# Side-chain substitutions in a nanobody against a fungal GTPase

## The starting interface

The starting design is a nanobody (VHH) modelled against one helix and the adjoining loop of a small monomeric GTPase from the Mycenaceae. The binding effects described here come from predicted structures, and neither the structures nor the effects have been measured. Residues are numbered sequentially along each chain, not by an antibody scheme.

Target sequence: MSSDTLVTNDRDAWTIALVGAPGVGKTRFISRFVLDDFEGLLESSTIKQGFSRQLLVDGQITIVTLLDVYPGTNDVDVEETLLRDADAFILMYSTTSPYSLQDVVAHTRAVRRACGHDPLLSLVANQCDRPAQDQEVSRVEGAALARELDCVFAEASAKTGAGVQDIARDLVRRLRARKQQSGGTKPGRRVWGYLTRR

Starting nanobody: QVQLVESGGGLVQAGGSLRLSCAASGFAISEAIVYWYRQAPGKEREWVAAINRSGTKMRYADSVKGRFTISRDNAKNTVYLQMNSLKPEDTAVYYCNVLLMGDDGGLEKYWGQGTQVTVSA

Here is the predicted structure of the unmutated complex.
Amino acid sequence: MSSDTLVTNDRDAWTIALVGAPGVGKTRFISRFVLDDFEGLLESSTIKQGFSRQLLVDGQITIVTLLDVYPGTNDVDVEETLLRDADAFILMYSTTSPYSLQDVVAHTRAVRRACGHDPLLSLVANQCDRPAQDQEVSRVEGAALARELDCVFAEASAKTGAGVQDIARDLVRRLRARKQQSGGTKPGRRVWGYLTRR
Amino acid sequence: QVQLVESGGGLVQAGGSLRLSCAASGFAISEAIVYWYRQAPGKEREWVAAINRSGTKMRYADSVKGRFTISRDNAKNTVYLQMNSLKPEDTAVYYCNVLLMGDDGGLEKYWGQGTQVTVSA
């Protein structure tokens, strides 16, 4: 049955919160996400503190909303409603600011507290349009922190767009995988749904 | 500073063809996603076509697929909409619209003034 996977049942929607200190490049990252490569019909809209667009991931259309969390403040007091409503998280720091890397620890704690579950996290090192001589946080330092925080590490340049779409696609893949595992992992409950509907 | 000027509209008989142009100034067209929209009398504006920033991906509304083609010429800083097999229901004012990154890193939208396309039966 060649067309059953392309029907409305395959169009998922995910909210990803972009968490980080002011100045790490969140606004430019979101703009690159919206502006770089599209696979489906683009409908960009402002919702709350972010933008939504269609994205094609592994042959399936998804709607991704990026939320800018930490709007205009320097403290770690993040609005708990935004964190609770998000499906996954990008913890962003700038490779030119060791202080922004230190903030990630507090942000990770806030996210885990708000979710009550083990959230899907990616730690993203953003180059923030700075020359290489301005780099103050090494890749090794960032990757080590990601391992300590038990999250996936990725690099991006909001200036060039490098990594931006791949980070979003990776999170969608991980979210889809978690949803299928949750739906199929509990014995004797509702596991029979999709596979047993014959 | 940013300007979009549409041209190429006019009156054409059903089955005919027109090529619309959207000439940009104040920015490089390769930095933007470019959309074509249209608005028929008494109707809401509707999306028609889009081309991505690299010019490698194009999308079309179902009502125009196979008849319309969006393309871009970076050297002329211009986007085109080739409209073939025109029907009376294609009669509308056609607008180009761009989405690009402003100096502060945020998204900005700009619209052209529109060009009239009239398709007679």
């Amino acid at each position: 049955m060649s067309s059953d996977t392309l029907v409305t049942n395959d169009r998922d929607a995910w909210t990803i919160a972009l968490v980080g200190a002011p100045g790490v490049g969140k606004t430019r990252f979101i703009s690159r996400f919206v502006l770089d490569d599209f696979e489906g019909l683009l409908e960009s809209s402002t919702i709350k503190q972010g933008f939504s667009r269609q994205l094609l991931v592994d042959g399936q259309i998804t709607i991704v909303t990026l939320l800018d969390v930490y709007p205009g403040t320097n403290d770690v007091d993040v609005e708990e409603t935004l964190l609770r409503d998000a499906d996954a998280f990008i913890l962003m720091y700038s490779t030119t600011s060791p202080y922004s890397l230190q903030d990630v620890v507090a942000h990770t704690r806030a996210v885990r507290r708000a979710c009550g579950h083990d959230p899907l996290l990616s730690l993203v090192a953003n180059q923030c349009d700075r020359p290489a001589q301005d780099q103050e946080v090494s890749r090794v330092e960032g990757a080590a922190l990601a391992r300590e925080l038990d999250c996936v590490f990725a690099e991006a340049s909001a200036k060039t767009g490098a990594g931006v779409q791949d980070i979003a696609r990776d999170l969608v893949r991980r979210l889809r995988a978690r949803k299928q595992q949750s739906g199929g992992t509990k014995p004797g409950r509702r596991v029979w749904g999709y596979l047993t509907r014959r | 500073q940013v300007q979009l000027v549409e041209s190429g509209g006019g009156l054409v008989q059903a089955g005919g063809s027109l090529r619309l142009s959207c000439a940009a100034s104040g920015f490089a067209i390769s930095e933007a996603i470019v959309y074509w929209y249209r608005q028929a009398p008494g109707k809401e504006r509707e999306w028609v076509a889009a081309i991505n920033r690299s010019g490698t991906k194009m999308r079309y509304a179902d009502s125009v697929k196979g008849r319309f083609t969006i393309s871009r010429d970076n050297a002329k800083n211009t986007v085109y909409l080739q409209m073939n097999s025109l029907k009376p229901e294609d009669t509308a004012v056609y607008y180009c619209n761009v989405l690009l990154m402003g100096d502060d890193g945020g998204l900005e939208k700009y619209w052209g003034q529109g060009t009239q396309v009239t398709v007679s039966a």

The binder's CDR3 covers the helix: Leu99, Met101 and Leu107 surround target Leu35, and the Gly105 backbone hydrogen-bonds to target Ser31. CDR2 faces the acidic loop, where binder Arg53 forms a salt bridge with Asp36, and binder Lys57 and Arg59 pair with Glu39. Binder Ile33 and Tyr35 of CDR1 lie against target Leu42, and framework Trp47 meets target Leu41.

Each variant is compared with its parent, the best design up to that point. Substitutions always refer to the binder.

## The acidic loop and neighbouring helix

The first variant, Tyr35Gln + Lys57Arg, has lower predicted affinity than the starting design. It gives up the aromatic ring against target Leu42 while keeping a positive charge to pair with Glu39. The variant cannot be placed reliably on the target, so its new contacts are unknown and neither substitution can be singled out.

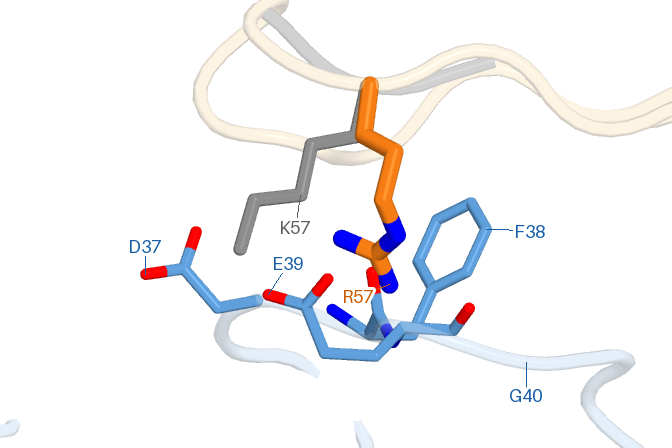
Lys57Arg laid onto the parent's pose near target Asp37, Phe38 and Glu39, with the old side chain gray, the new one orange and target residues blue. In every panel, a dashed line is a polar contact in that particular model; only those that persist from model to model count as bonds in the text.

For Arg53Gln + Arg59Pro, the predicted effect is negative. In the parent, these arginines form salt bridges with target Asp36 and Glu39, and Arg59 also hydrogen-bonds to the Glu39 backbone. No dependable pose emerges. Removing two positive charges opposite an acidic loop may be responsible, and proline could also strain the binder's strand.

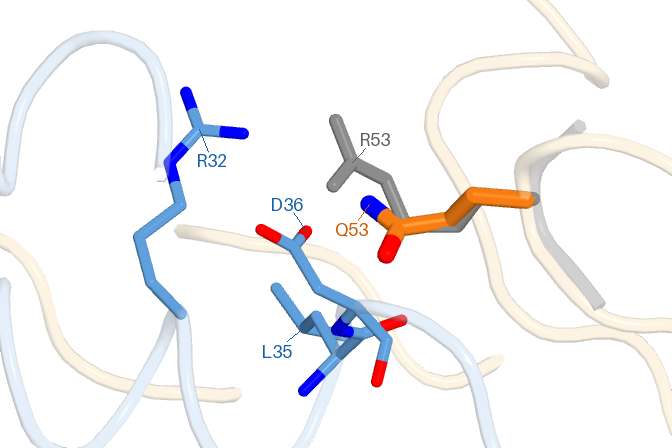
Arg53Gln laid onto the parent's pose beside target Arg32, Leu35 and Asp36.

Tyr35Leu + Leu107Ile is expected to be a weaker binder. Tyr35 rests on target Leu42, while CDR3 Leu107 fits among target Ser31, Val34, Leu35 and Phe51. Both replacements are hydrophobic, yet the binding mode becomes uncertain, suggesting that shape matters at one or both sites.

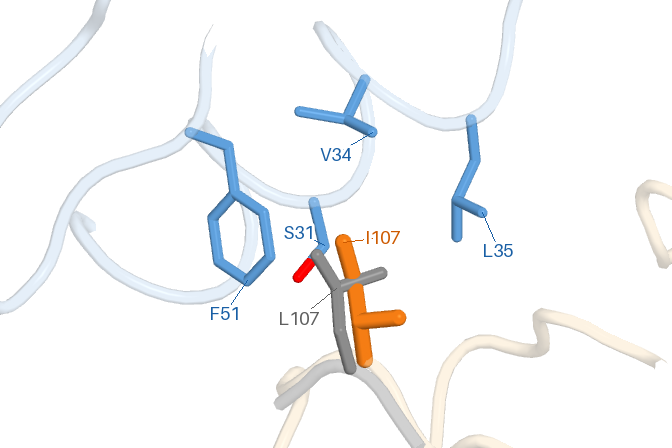
Leu107Ile with target Ser31, Val34, Leu35 and Phe51.

With Asn52His + Arg59Leu + Asp103Leu + Leu107Phe, predicted affinity is lower. The parent's Asn52 and Arg59 both touch target Phe38, whereas Asp103 only grazes target Arg28. Losing the Arg59 salt bridge or crowding the Leu107 site could contribute, but the complex is too poorly defined to tell.

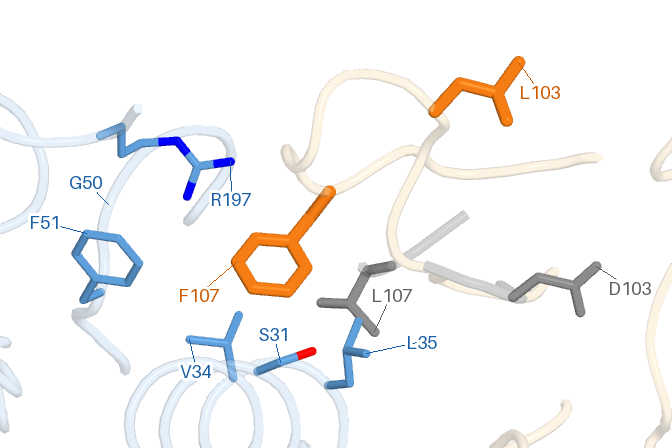
Leu107Phe and Asp103Leu, with target residues including Ser31, Val34, Leu35 and Phe51.

Tyr35Ser + Arg53Asn has a negative predicted effect. Short polar side chains replace the ring against target Leu42 and the arginine that reaches target Leu35 and Asp36. No trustworthy pose results. Arg53 lies close to the like-charged target Arg32, but any relief from that repulsion apparently fails to offset the losses.

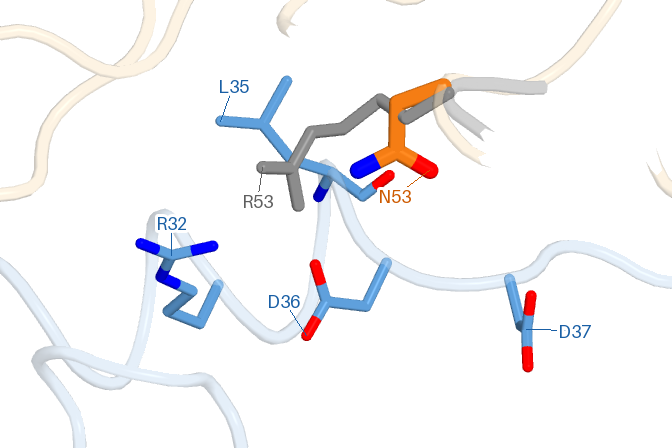
Arg53Asn laid onto the parent's pose near target Arg32, Leu35, Asp36 and Asp37.

Predicted affinity is also lower for Ile33Leu + Arg59Lys + Leu99Ile + Asp103Tyr. The isomer swaps alter two side chains touching target Leu35, lysine retains the charge facing Glu39, and tyrosine adds bulk at the periphery. The variant has no well-defined placement, and the parent's contacts do not identify a cause.

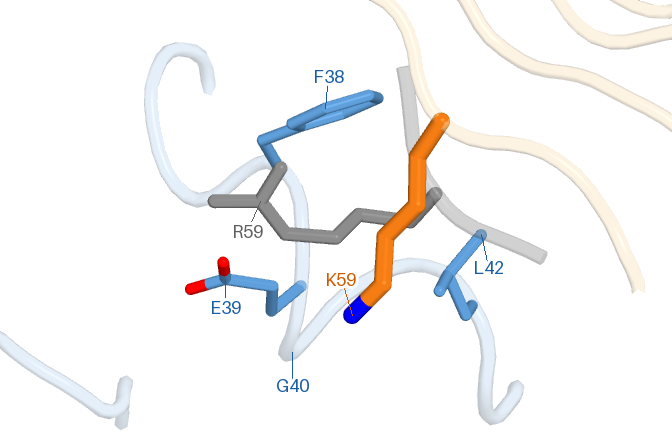
Arg59Lys with target Phe38, Glu39, Gly40 and Leu42.

Ala50Val + Leu99Trp is expected to bind more weakly. Both substitutions enlarge side chains that already touch the target, Ala50 at Phe38 and Leu99 at Leu35. Crowding is plausible, although the pose is too uncertain to show it. The starting design remains the parent.

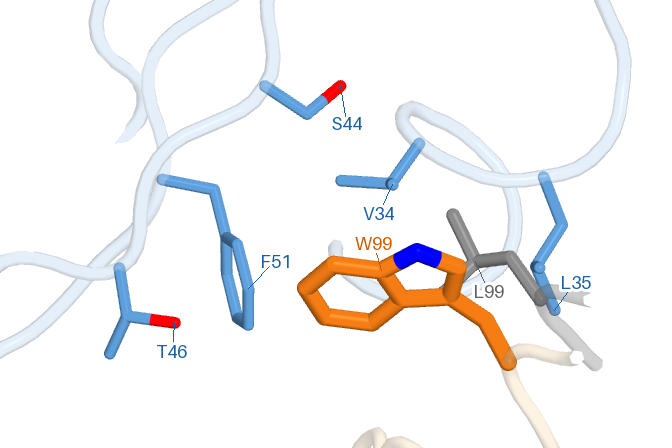
Leu99Trp with target Val34, Leu35, Ser44, Thr46 and Phe51.

For Lys57Arg + Leu100Phe, the predicted effect is positive, and this variant becomes the parent. Arg57 keeps the salt bridge with target Glu39 and now also lies against that residue, as its broad guanidinium group allows. CDR3 position 100 merely brushes target Leu35 before and after. The contacts therefore point toward Arg57, although the two substitutions are not tested separately here.

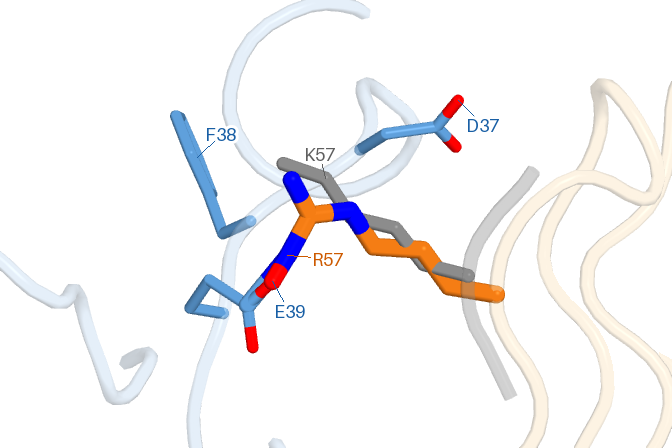
Lys57Arg with target Asp37, Phe38 and Glu39.

Ile33Tyr + Ala50Val + Leu99Ile + Met101Leu is expected to be a much weaker binder. In the new parent, Ile33, Leu99 and Met101 all contact target Leu35, and Ala50 now meets Leu42. No credible pose is found. Reshaping so much of the surface around Leu35, including the flexible methionine that runs along the helix, probably spoils the fit.

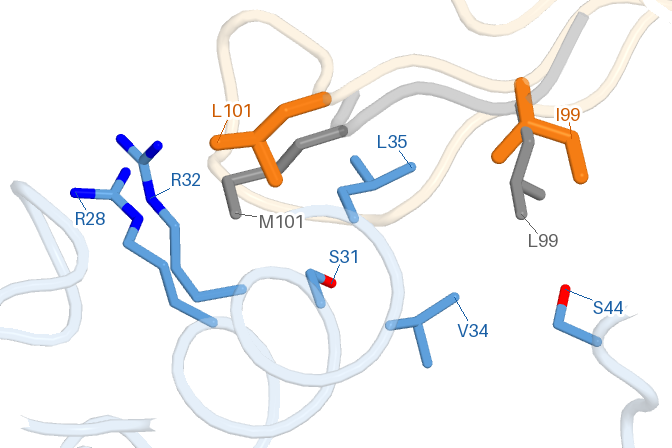
Met101Leu and Leu99Ile, with target residues including Ser31, Arg32, Val34 and Leu35.

## The strand and the loop leading into it

With Tyr35Gln + Asn52Ser + Arg59Gly + Lys109Glu, predicted affinity is higher, and all four substitutions are carried forward. Tyr35 lay against target Leu42 and hydrogen-bonded to its backbone, whereas Gln35 bonds to the backbone of Ser44. In CDR3, Lys109 had no consistent partner, but Glu109 touches and hydrogen-bonds to target Thr46. Ser52, like the asparagine before it, makes only glancing contact. Gly59 gives up the arginine's contact with target Leu42 and just skims Leu41.

The surrounding interface rearranges too. Binder Tyr37, Trp47 and Ala50 gain contacts with target Glu43, Leu42 and Leu41, respectively. Arg57 loses its Glu39 salt bridge, and Leu99 leaves target Leu35. Smaller side chains may let the target's loop settle against the framework. Tyr35Gln also appeared in the first, unfavourable variant, so its value seems to depend on the accompanying substitutions.

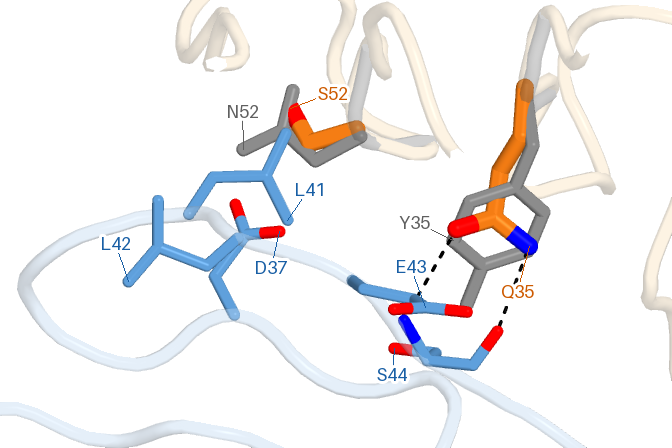
Tyr35Gln and Asn52Ser, with the old binder laid onto the new pose, near target Asp37, Leu41, Leu42, Glu43 and Ser44.

Leu99Phe + Asp103Glu is expected to be a stronger binder and becomes the next parent. Leu99 contacted target Ser44, and the phenyl ring extends this to Ser45 and Phe51. Position 103 has no stable partner with either acid, so better filling of the space beside the strand is the likely explanation. Binder Glu109 loses its close packing against Thr46 but keeps the hydrogen bond.

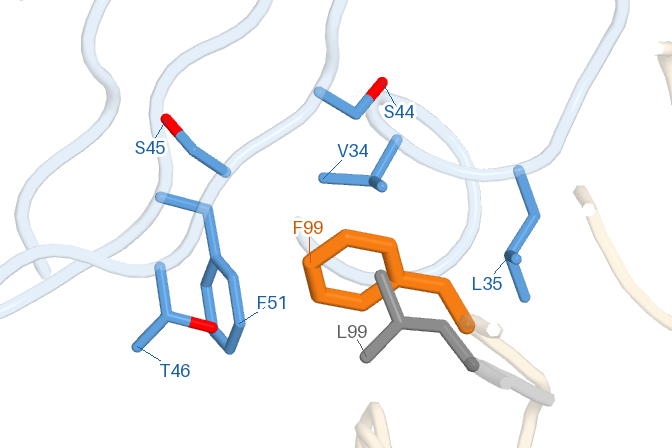
Leu99Phe, with target residues including Ser44, Ser45, Thr46 and Phe51.

The predicted effect of Gln35Tyr + Arg53Met + Arg57Lys + Gly106Pro is strongly negative. These substitutions remove the glutamine bonded to target Ser44 and the charge paired with Asp36, and shorten the side chain now resting on target Leu41. Proline also restricts CDR3 where Gly106 passes lightly over target Thr27 and Ser31. With no reliable pose, these possible costs cannot be separated.

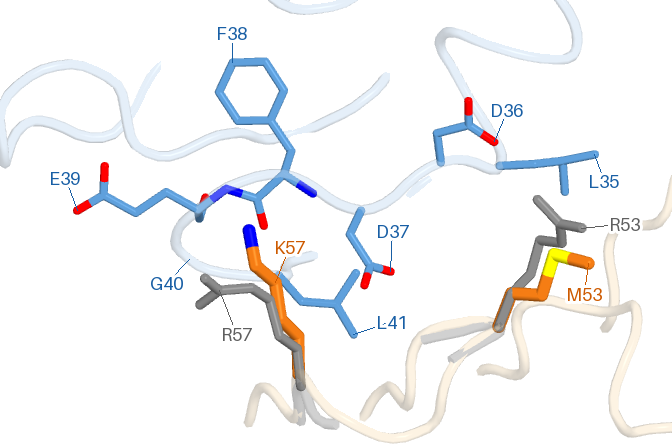
Arg53Met and Arg57Lys laid onto the parent's pose, with target residues including Leu35, Asp36, Glu39 and Leu41.

Ser52Arg + Ser54Phe has much lower predicted affinity. Where Ser52 only grazed the loop, Arg52 forms a salt bridge with target Asp37 and hydrogen-bonds to the backbone of Val34, Leu35 and Asp36, though it also approaches the target's own Arg53. Phe54 loses the serine's hydrogen bond to Asp37 and finds no lasting partner. The pose shifts, and binder Tyr37 and Ala50 lose their packing against Glu43 and Leu41. The new polar contacts apparently do not compensate for the displaced fit.

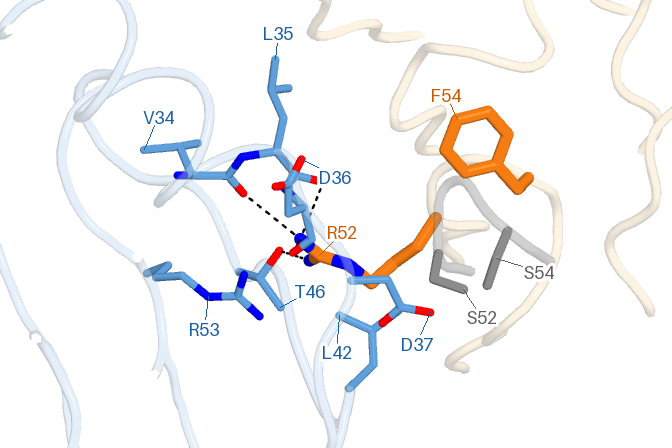
Ser52Arg and Ser54Phe, with target residues including Val34, Leu35, Asp36, Asp37 and Arg53.

Gly59Arg + Phe99Leu, which restores two starting residues, is expected to be a far weaker binder. Arg59 recovers its contacts with target Phe38 and Glu39, but Leu99 loses the ring's hold on Ser44, Ser45 and Phe51 and only brushes Val34, Leu35 and Leu41. The binder moves, breaking the hydrogen bonds from Gln35 to Ser44 and from Tyr37 to Glu43, along with the contact between Ala50 and Leu41. This suggests that the earlier loop contacts compete with those near the strand.

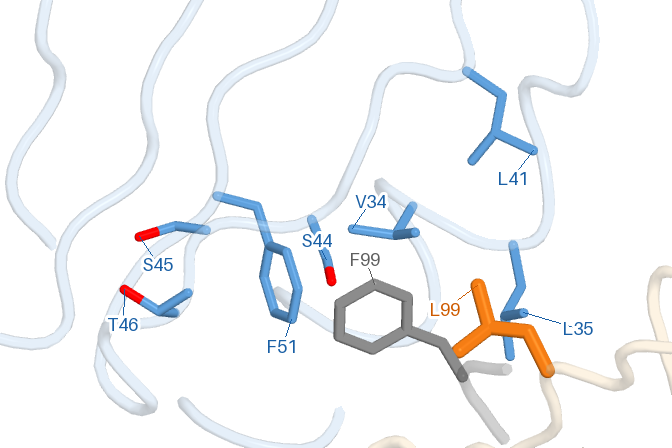
Phe99Leu, with target residues including Val34, Leu35, Leu41, Ser44 and Phe51.

For Ile33Leu + Ala50Gly + Thr56His + Phe99Glu, the predicted effect is strongly negative. Ile33 and Ala50 supply nonpolar contacts with target Leu35 and Leu41, while Thr56 sits at the edge near Asp37. The variant's placement is unresolved. Putting a carboxylate where the ring met target Phe51 is a plausible cost, as is removing the Ala50 methyl group.

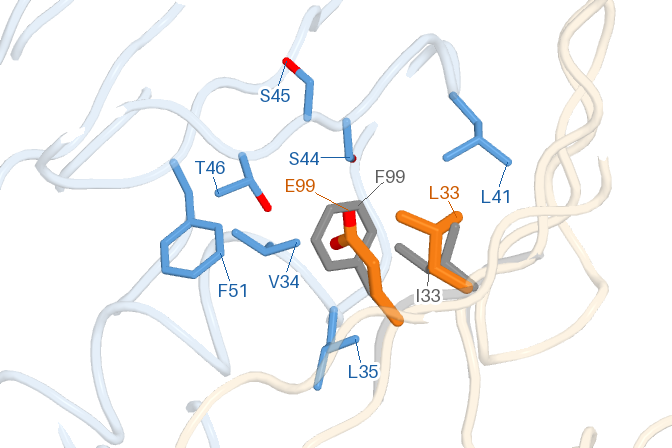
Phe99Glu and Ile33Leu laid onto the parent's pose, with target residues including Leu35, Ser44, Ser45 and Phe51.

## The assembled interface

The best design carries Tyr35Gln + Asn52Ser + Lys57Arg + Arg59Gly + Leu99Phe + Leu100Phe + Asp103Glu + Lys109Glu. Its predicted affinity is much higher than that of the starting design, and its modelled interface is moderately confident.

Best design: QVQLVESGGGLVQAGGSLRLSCAASGFAISEAIVQWYRQAPGKEREWVAAISRSGTRMGYADSVKGRFTISRDNAKNTVYLQMNSLKPEDTAVYYCNVFFMGEDGGLEEYWGQGTQVTVSA

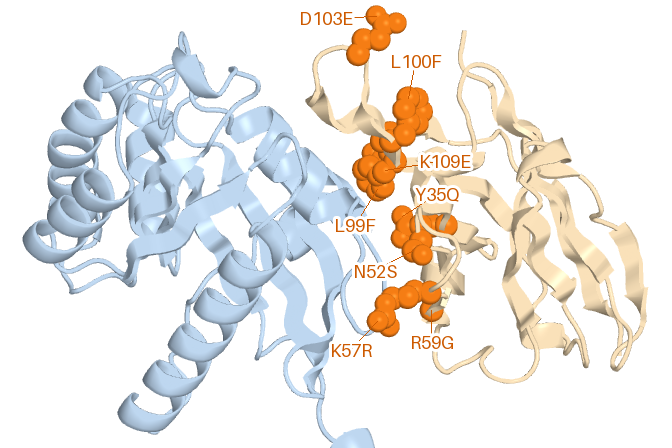
The whole final complex, with the target pale blue, the binder pale orange and side chains that differ from the start as orange spheres.

The predictions favour a binder that covers the target's helix with nonpolar side chains and extends onto the strand. Binder Ile33, Met101 and Leu107 enclose target Leu35, the backbones of Gly105 and Leu107 bond to Ser31, and Phe99 reaches Ser44, Ser45 and Phe51. Polar partners complete that surface: binder Gln35 for the Ser44 backbone, Tyr37 for Glu43 and Glu109 for Thr46.

Along the target's loop, the predictions favour binder Arg53 opposite Asp36 and Ser54 opposite Asp37, with Trp47, Ala50 and Arg57 against Leu42 and Leu41. Positions 52 and 59 appear best kept small in this arrangement. Because every variant combines substitutions, these individual preferences remain inferences. The changes to avoid are reshaping the side chains around target Leu35, removing the charge at binder position 53, replacing Phe99 with a smaller or charged residue, and adding salt bridges that displace the rest of the interface.